The target was UPF0102 protein DIT45_03595 from Candidatus Acetothermia bacterium.

Target sequence: MNKGHRAGQWGEEIACEYLRNQGYEIVERNWHSRFGEVDIIAREGDTLVFVEVKVRTGSGFGGPEAALTARKRARITATARAYLSRVDADLPVRFDFVALIGEKVKLYRDAFQVEEPCSRGC

Starting nanobody binder, numbered sequentially along its chain: EVQLVESGGGLVQPGGSLRLSCAASGGTVDYPLAGWFRQAPGKEREFVAAIFIAISLTAYADSVKGRFTISADNSKNTAYLQMNSLKPEDTAVYYCAKRDLSLNVDWGQGTLVTVSS

All structures and outcomes here were computed, and none was measured in an experiment.

## Mutant 1: R99V

The prediction for R99V was a large setback. In the binder's CDR3, R99 had rested against target W10. Valine kept that contact and added target A7, but binder L103 lost target T57 and binder V105 lost target W10. A short, branched side chain probably supported this loop less well than the long arginine.

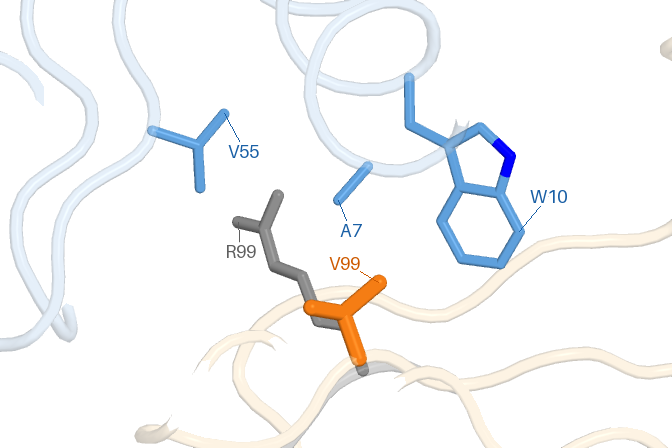
R99V is shown with the old side chain in gray, the new one in orange, and target A7, W10 and V55 in blue. Throughout, dashed lines are the polar contacts of just the one model drawn; some don't hold up in repeat predictions, and the text doesn't count them.

## Mutant 2: R99M

R99M had a neutral influence on predicted binding. Like valine, methionine touched target A7 and W10, but the neighboring CDR3 contacts survived. This suggested that a long, flexible side chain could do the job here without a positive charge. The starting design remained the best so far.

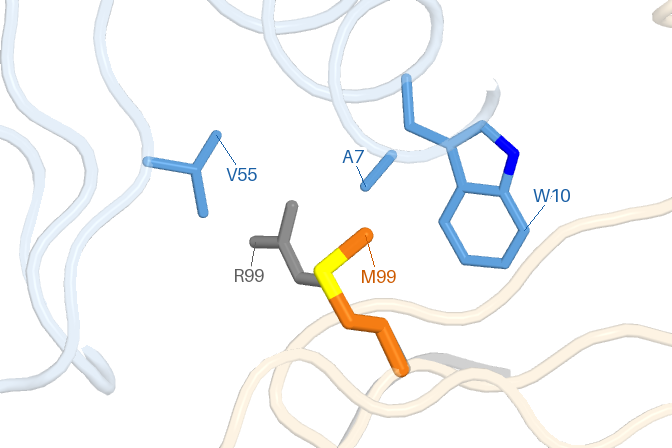
R99M is shown with target A7, W10 and V55.

## Mutant 3: S102E

The modelled interface after S102E was about as stable as before. Serine at this CDR3 position only grazed target T57, and glutamate did the same. The added charge apparently found no partner, and the replacement was not kept.

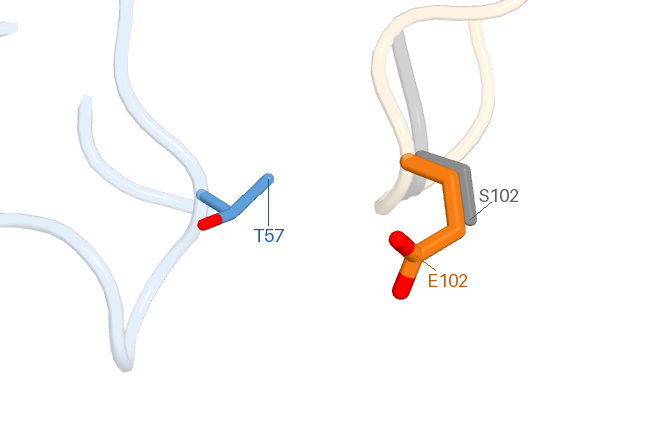
S102E is shown beside target T57.

## Mutant 4: V105D

The binder's V105D mutant was predicted to perform better than the best design so far. Valine in CDR3 had packed against target A7 and W10, whereas aspartate only brushed W10. Binder L57 also lost target I14, but binder R99 gained a hydrogen bond to the backbone of target A7. Aspartate may have helped orient the arginine for a bond worth more than the lost packing. V105D was carried forward.

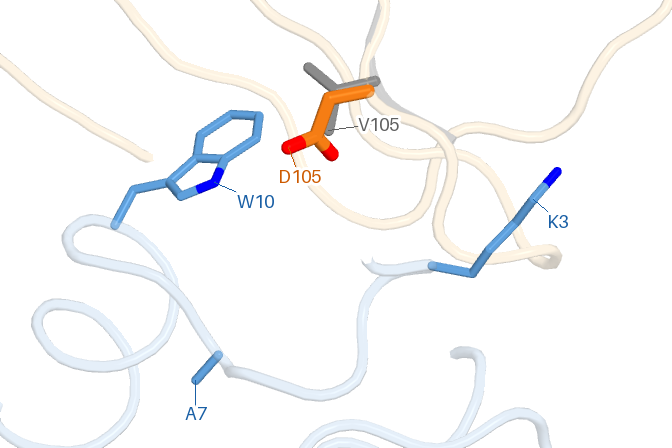
Binder V105D is shown with target K3, A7 and W10.

## Mutant 5: L33I

With L33I, predicted binding weakened. Leucine in CDR1 had reached both W10 and I14 on a target helix, while isoleucine reached only W10. The two are similarly hydrophobic, but isoleucine branches closer to the backbone, a shape that may have fitted this spot poorly. Leucine stayed.

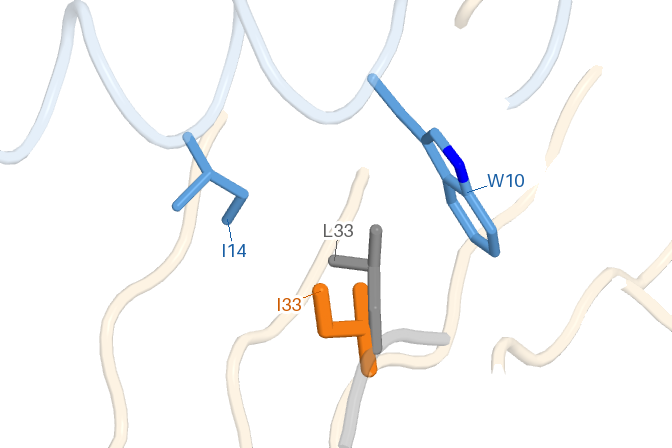
L33I is shown with target W10 and I14.

## Mutant 6: F52W

Against the best design so far, F52W was predicted to make a far poorer binder. Phenylalanine in CDR2 had bridged target I14 and target E103, K104 and V105. Tryptophan lost K104 but added target L100, G102 and a hydrogen bond to the E103 backbone, while binder L103 lost target R56. The larger ring may have strained the fit despite its extra contacts, and it was dropped.

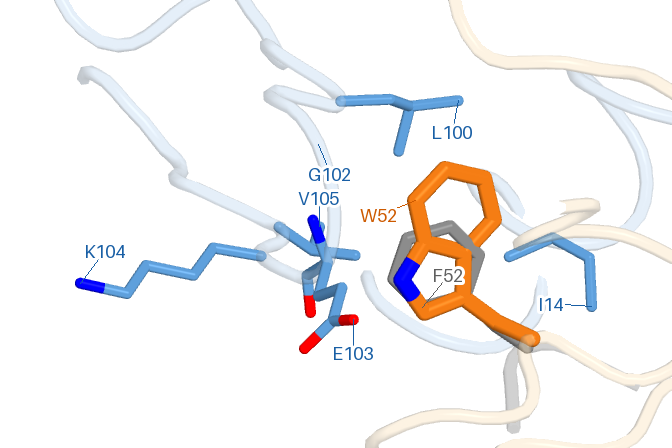
F52W is shown with target I14, L100, G102, E103, K104 and V105.

## Mutant 7: I55V

I55V came out as a predicted setback. Isoleucine in CDR2 had lightly touched target Y18 and V105, whereas valine merely skimmed target E103. Binder L57 regained target I14, but the shorter side chain perhaps left a hydrophobic patch less well covered. Isoleucine was retained.

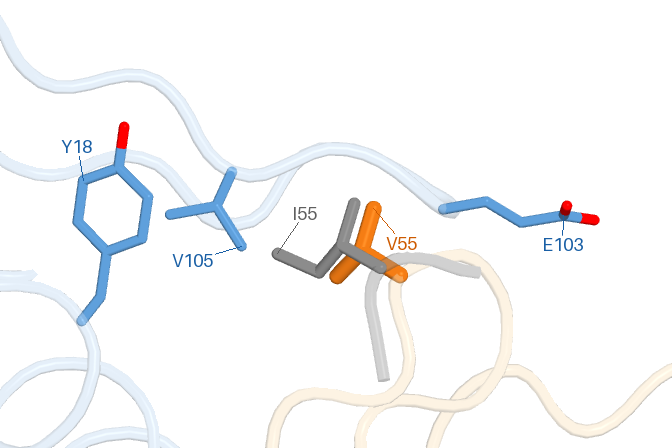
I55V is shown with target Y18, E103 and V105.

## Mutant 8: L33M

L33M, in the binder's CDR1, favored predicted binding. Methionine kept target W10 and gave up I14, just as isoleucine had, so that loss alone could not explain either result. This time binder L57 regained target I14, and binder D30 no longer lay near the like-charged target E103. The unbranched methionine may have let the surrounding loops settle more comfortably. L33M joined V105D in the best design so far.

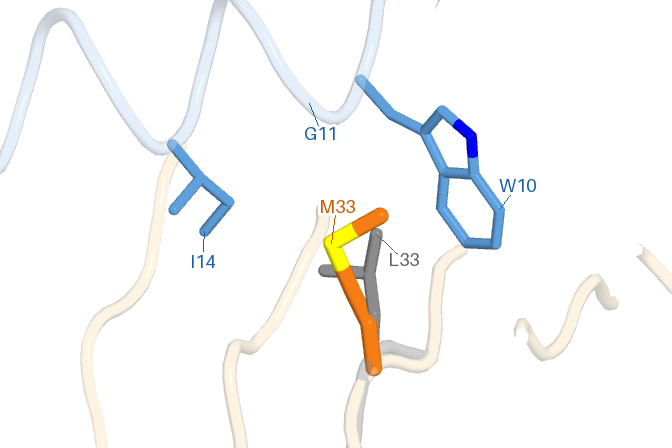
L33M is shown with target W10, G11 and I14.

## Mutant 9: L57I

After L57I, the computed interface was plausibly as stable as before. Leucine in CDR2 had lain along target I14, E17 and Y18, and isoleucine kept I14 and E17. Losing Y18 seemed to cost little, but without a gain the replacement was not adopted.

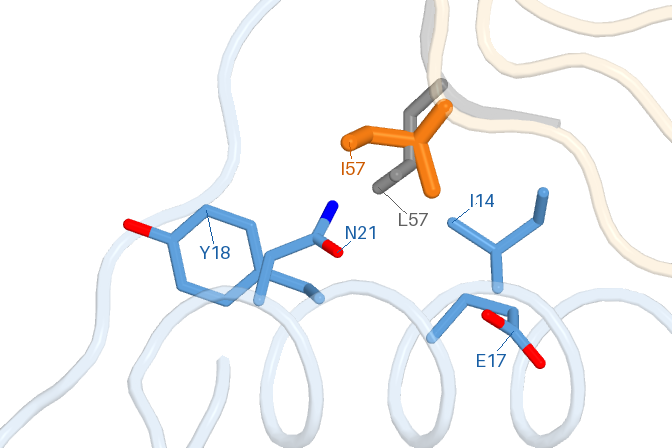
L57I is shown with target I14, E17, Y18 and N21.

## Mutant 10: P32T

The P32T mutant outperformed the best design so far in the predictions. Proline in CDR1 had pressed against target G102 and E103, while threonine made only glancing contact with them. No new contact explained the gain, although removing proline's ring may have relaxed the binder's backbone. P32T was carried forward with L33M/V105D.

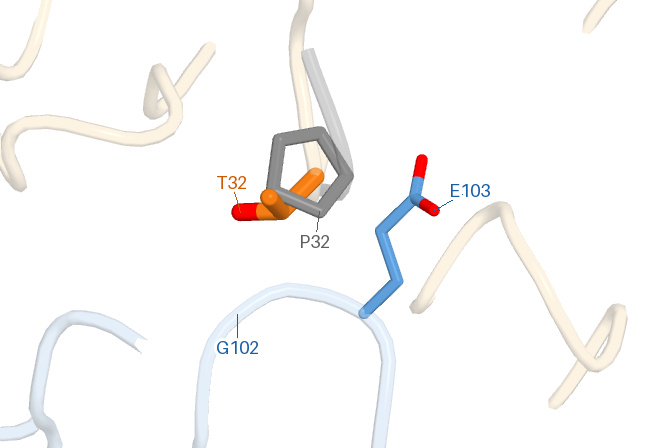
P32T is shown with target G102 and E103.

## Mutant 11: G35L

With G35L, predicted binding weakened sharply. Glycine in CDR1 had sat just within reach of target W10. The mutant could not be placed reliably on the target, so its contacts were unknown. One plausible reading was that leucine filled space needed by the target's tryptophan ring. Glycine stayed.

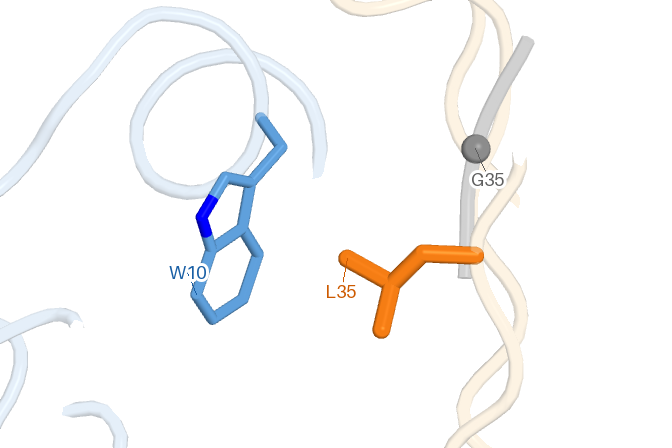
G35L is shown with target W10.

## Mutant 12: A54W

A54W was predicted to leave the nanobody a much poorer binder than the best design so far. Alanine in CDR2 and the tryptophan replacing it both rested on target E103, so the contacts did not account for the drop. A bulky ring may have been hard to accommodate against this target loop, and alanine was kept.

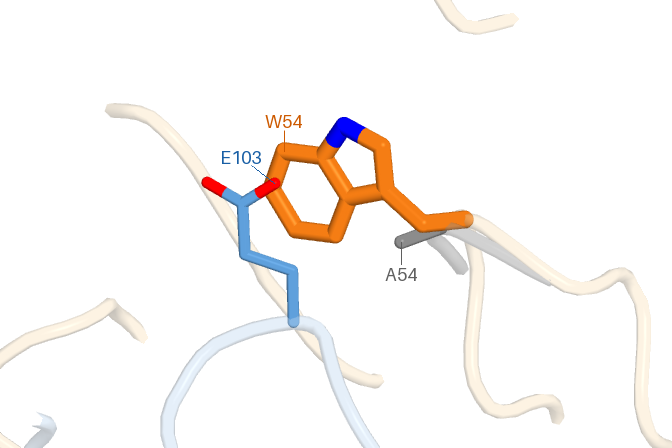
A54W is shown beside target E103.

## Mutant 13: S102Q

S102Q amounted to a neutral change in the predictions. Glutamine, like serine and glutamate, scarcely reached target T57. This CDR3 position appeared to lie at the rim of the interface, where several polar side chains served equally well. Serine remained.

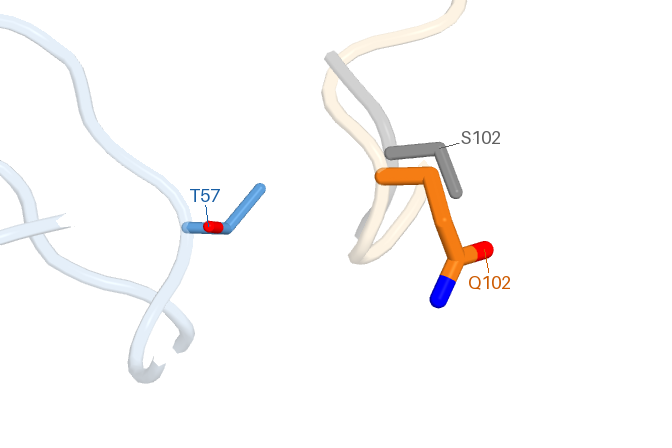
S102Q is shown beside target T57.

## Mutant 14: R99D

R99D in CDR3 strongly disfavored predicted binding. Aspartate still touched target W10 but lost arginine's hydrogen bond to the backbone of target A7. Binder F47 also lost target Q9, and binder L103 lost target T57. Aspartate is short and ordinarily cannot donate a side-chain hydrogen bond, so it probably supplied neither the reach nor the chemistry of arginine. It was discarded.

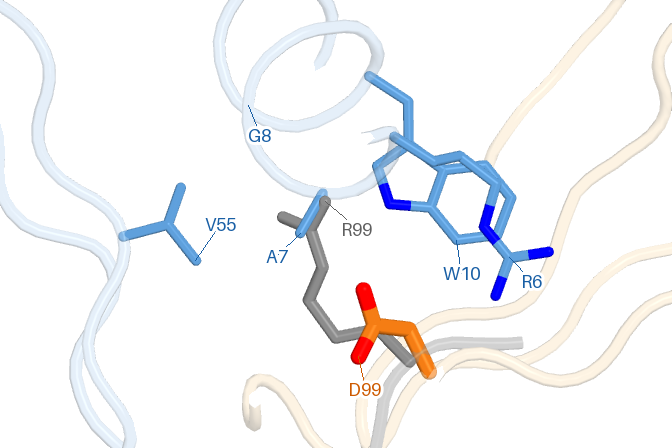
R99D is shown with target R6, A7, G8, W10 and V55.

## Mutant 15: R99G

The modelled interface after R99G was far less stable. Glycine lost the hydrogen bond to target A7 and nearly all contact with target W10. Binder F47 lost target Q9, and binder L103 came away from target V55 and R56, although binder L101 picked up V55. This again suggested that a long side chain at position 99 braced CDR3, and arginine stayed.

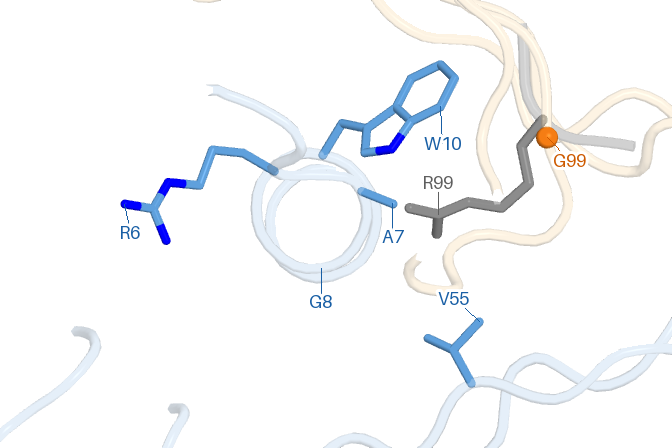
R99G is shown with target R6, A7, G8, W10 and V55.

## Mutant 16: L103W

The L103W mutant was predicted to perform worse than the best design so far. Leucine in CDR3 had followed a target strand across V55, R56 and T57. Tryptophan kept V55 but traded the others for target L100, and binder F47 lost target Q9. The ring was probably too large to lie along the strand in the same way, and it was not kept.

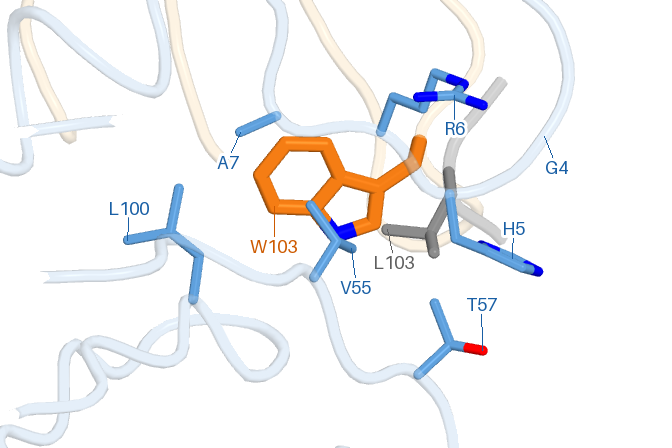
L103W is shown with target residues including A7, V55, T57 and L100.

## The final design and what the target favored

The best design overall carried P32T/L33M/V105D and was predicted to bind far better than the starting nanobody.

Final sequence: EVQLVESGGGLVQPGGSLRLSCAASGGTVDYTMAGWFRQAPGKEREFVAAIFIAISLTAYADSVKGRFTISADNSKNTAYLQMNSLKPEDTAVYYCAKRDLSLNDDWGQGTLVTVSS

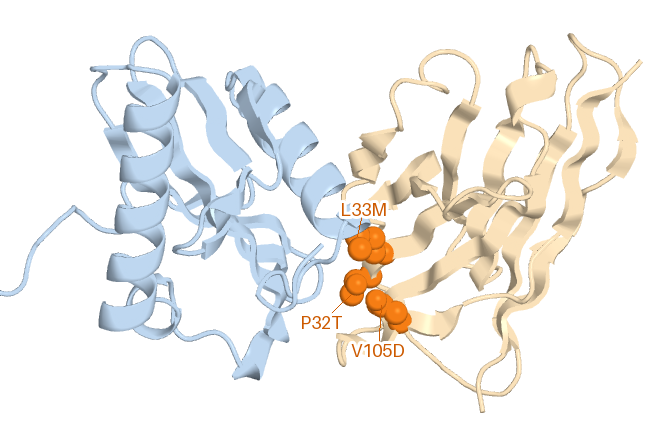
The whole final complex is shown with the target in pale blue, the binder in pale orange and the P32T/L33M/V105D side chains as orange spheres.

The final interface, modelled with confidence, centered on target W10 and I14. Binder M33, F37, F47, A50, A97, R99 and D105 surrounded W10, while binder A50, F52, L57 and A59 covered I14. Binder F52, A54, I55 and L101 met the target stretch from G102 to V105, and binder L103 lay along target V55 to T57. Several of these positions, including the framework aromatics, were never varied, so their roles rested on contacts alone.

The predictions favored a largely hydrophobic binder surface with closely matched shapes: flexible methionine at 33, phenylalanine at 52, isoleucine at 55 and leucine at 103, with small residues at 35 and 54. They also favored threonine over proline at 32 and aspartate over valine at 105. Binder position 99 called for length. Methionine matched arginine in the starting design, and arginine bonded to the target backbone once D105 was present. Position 57 accepted leucine or isoleucine, and 102 accepted each polar residue tried.

The predictions argued against shortening binder residues 99 or 55, placing isoleucine at 33, or adding bulk with leucine at 35 or tryptophan at 52, 54 or 103. Extra contacts alone were a poor guide, since each favored replacement gave up some direct packing at its own position.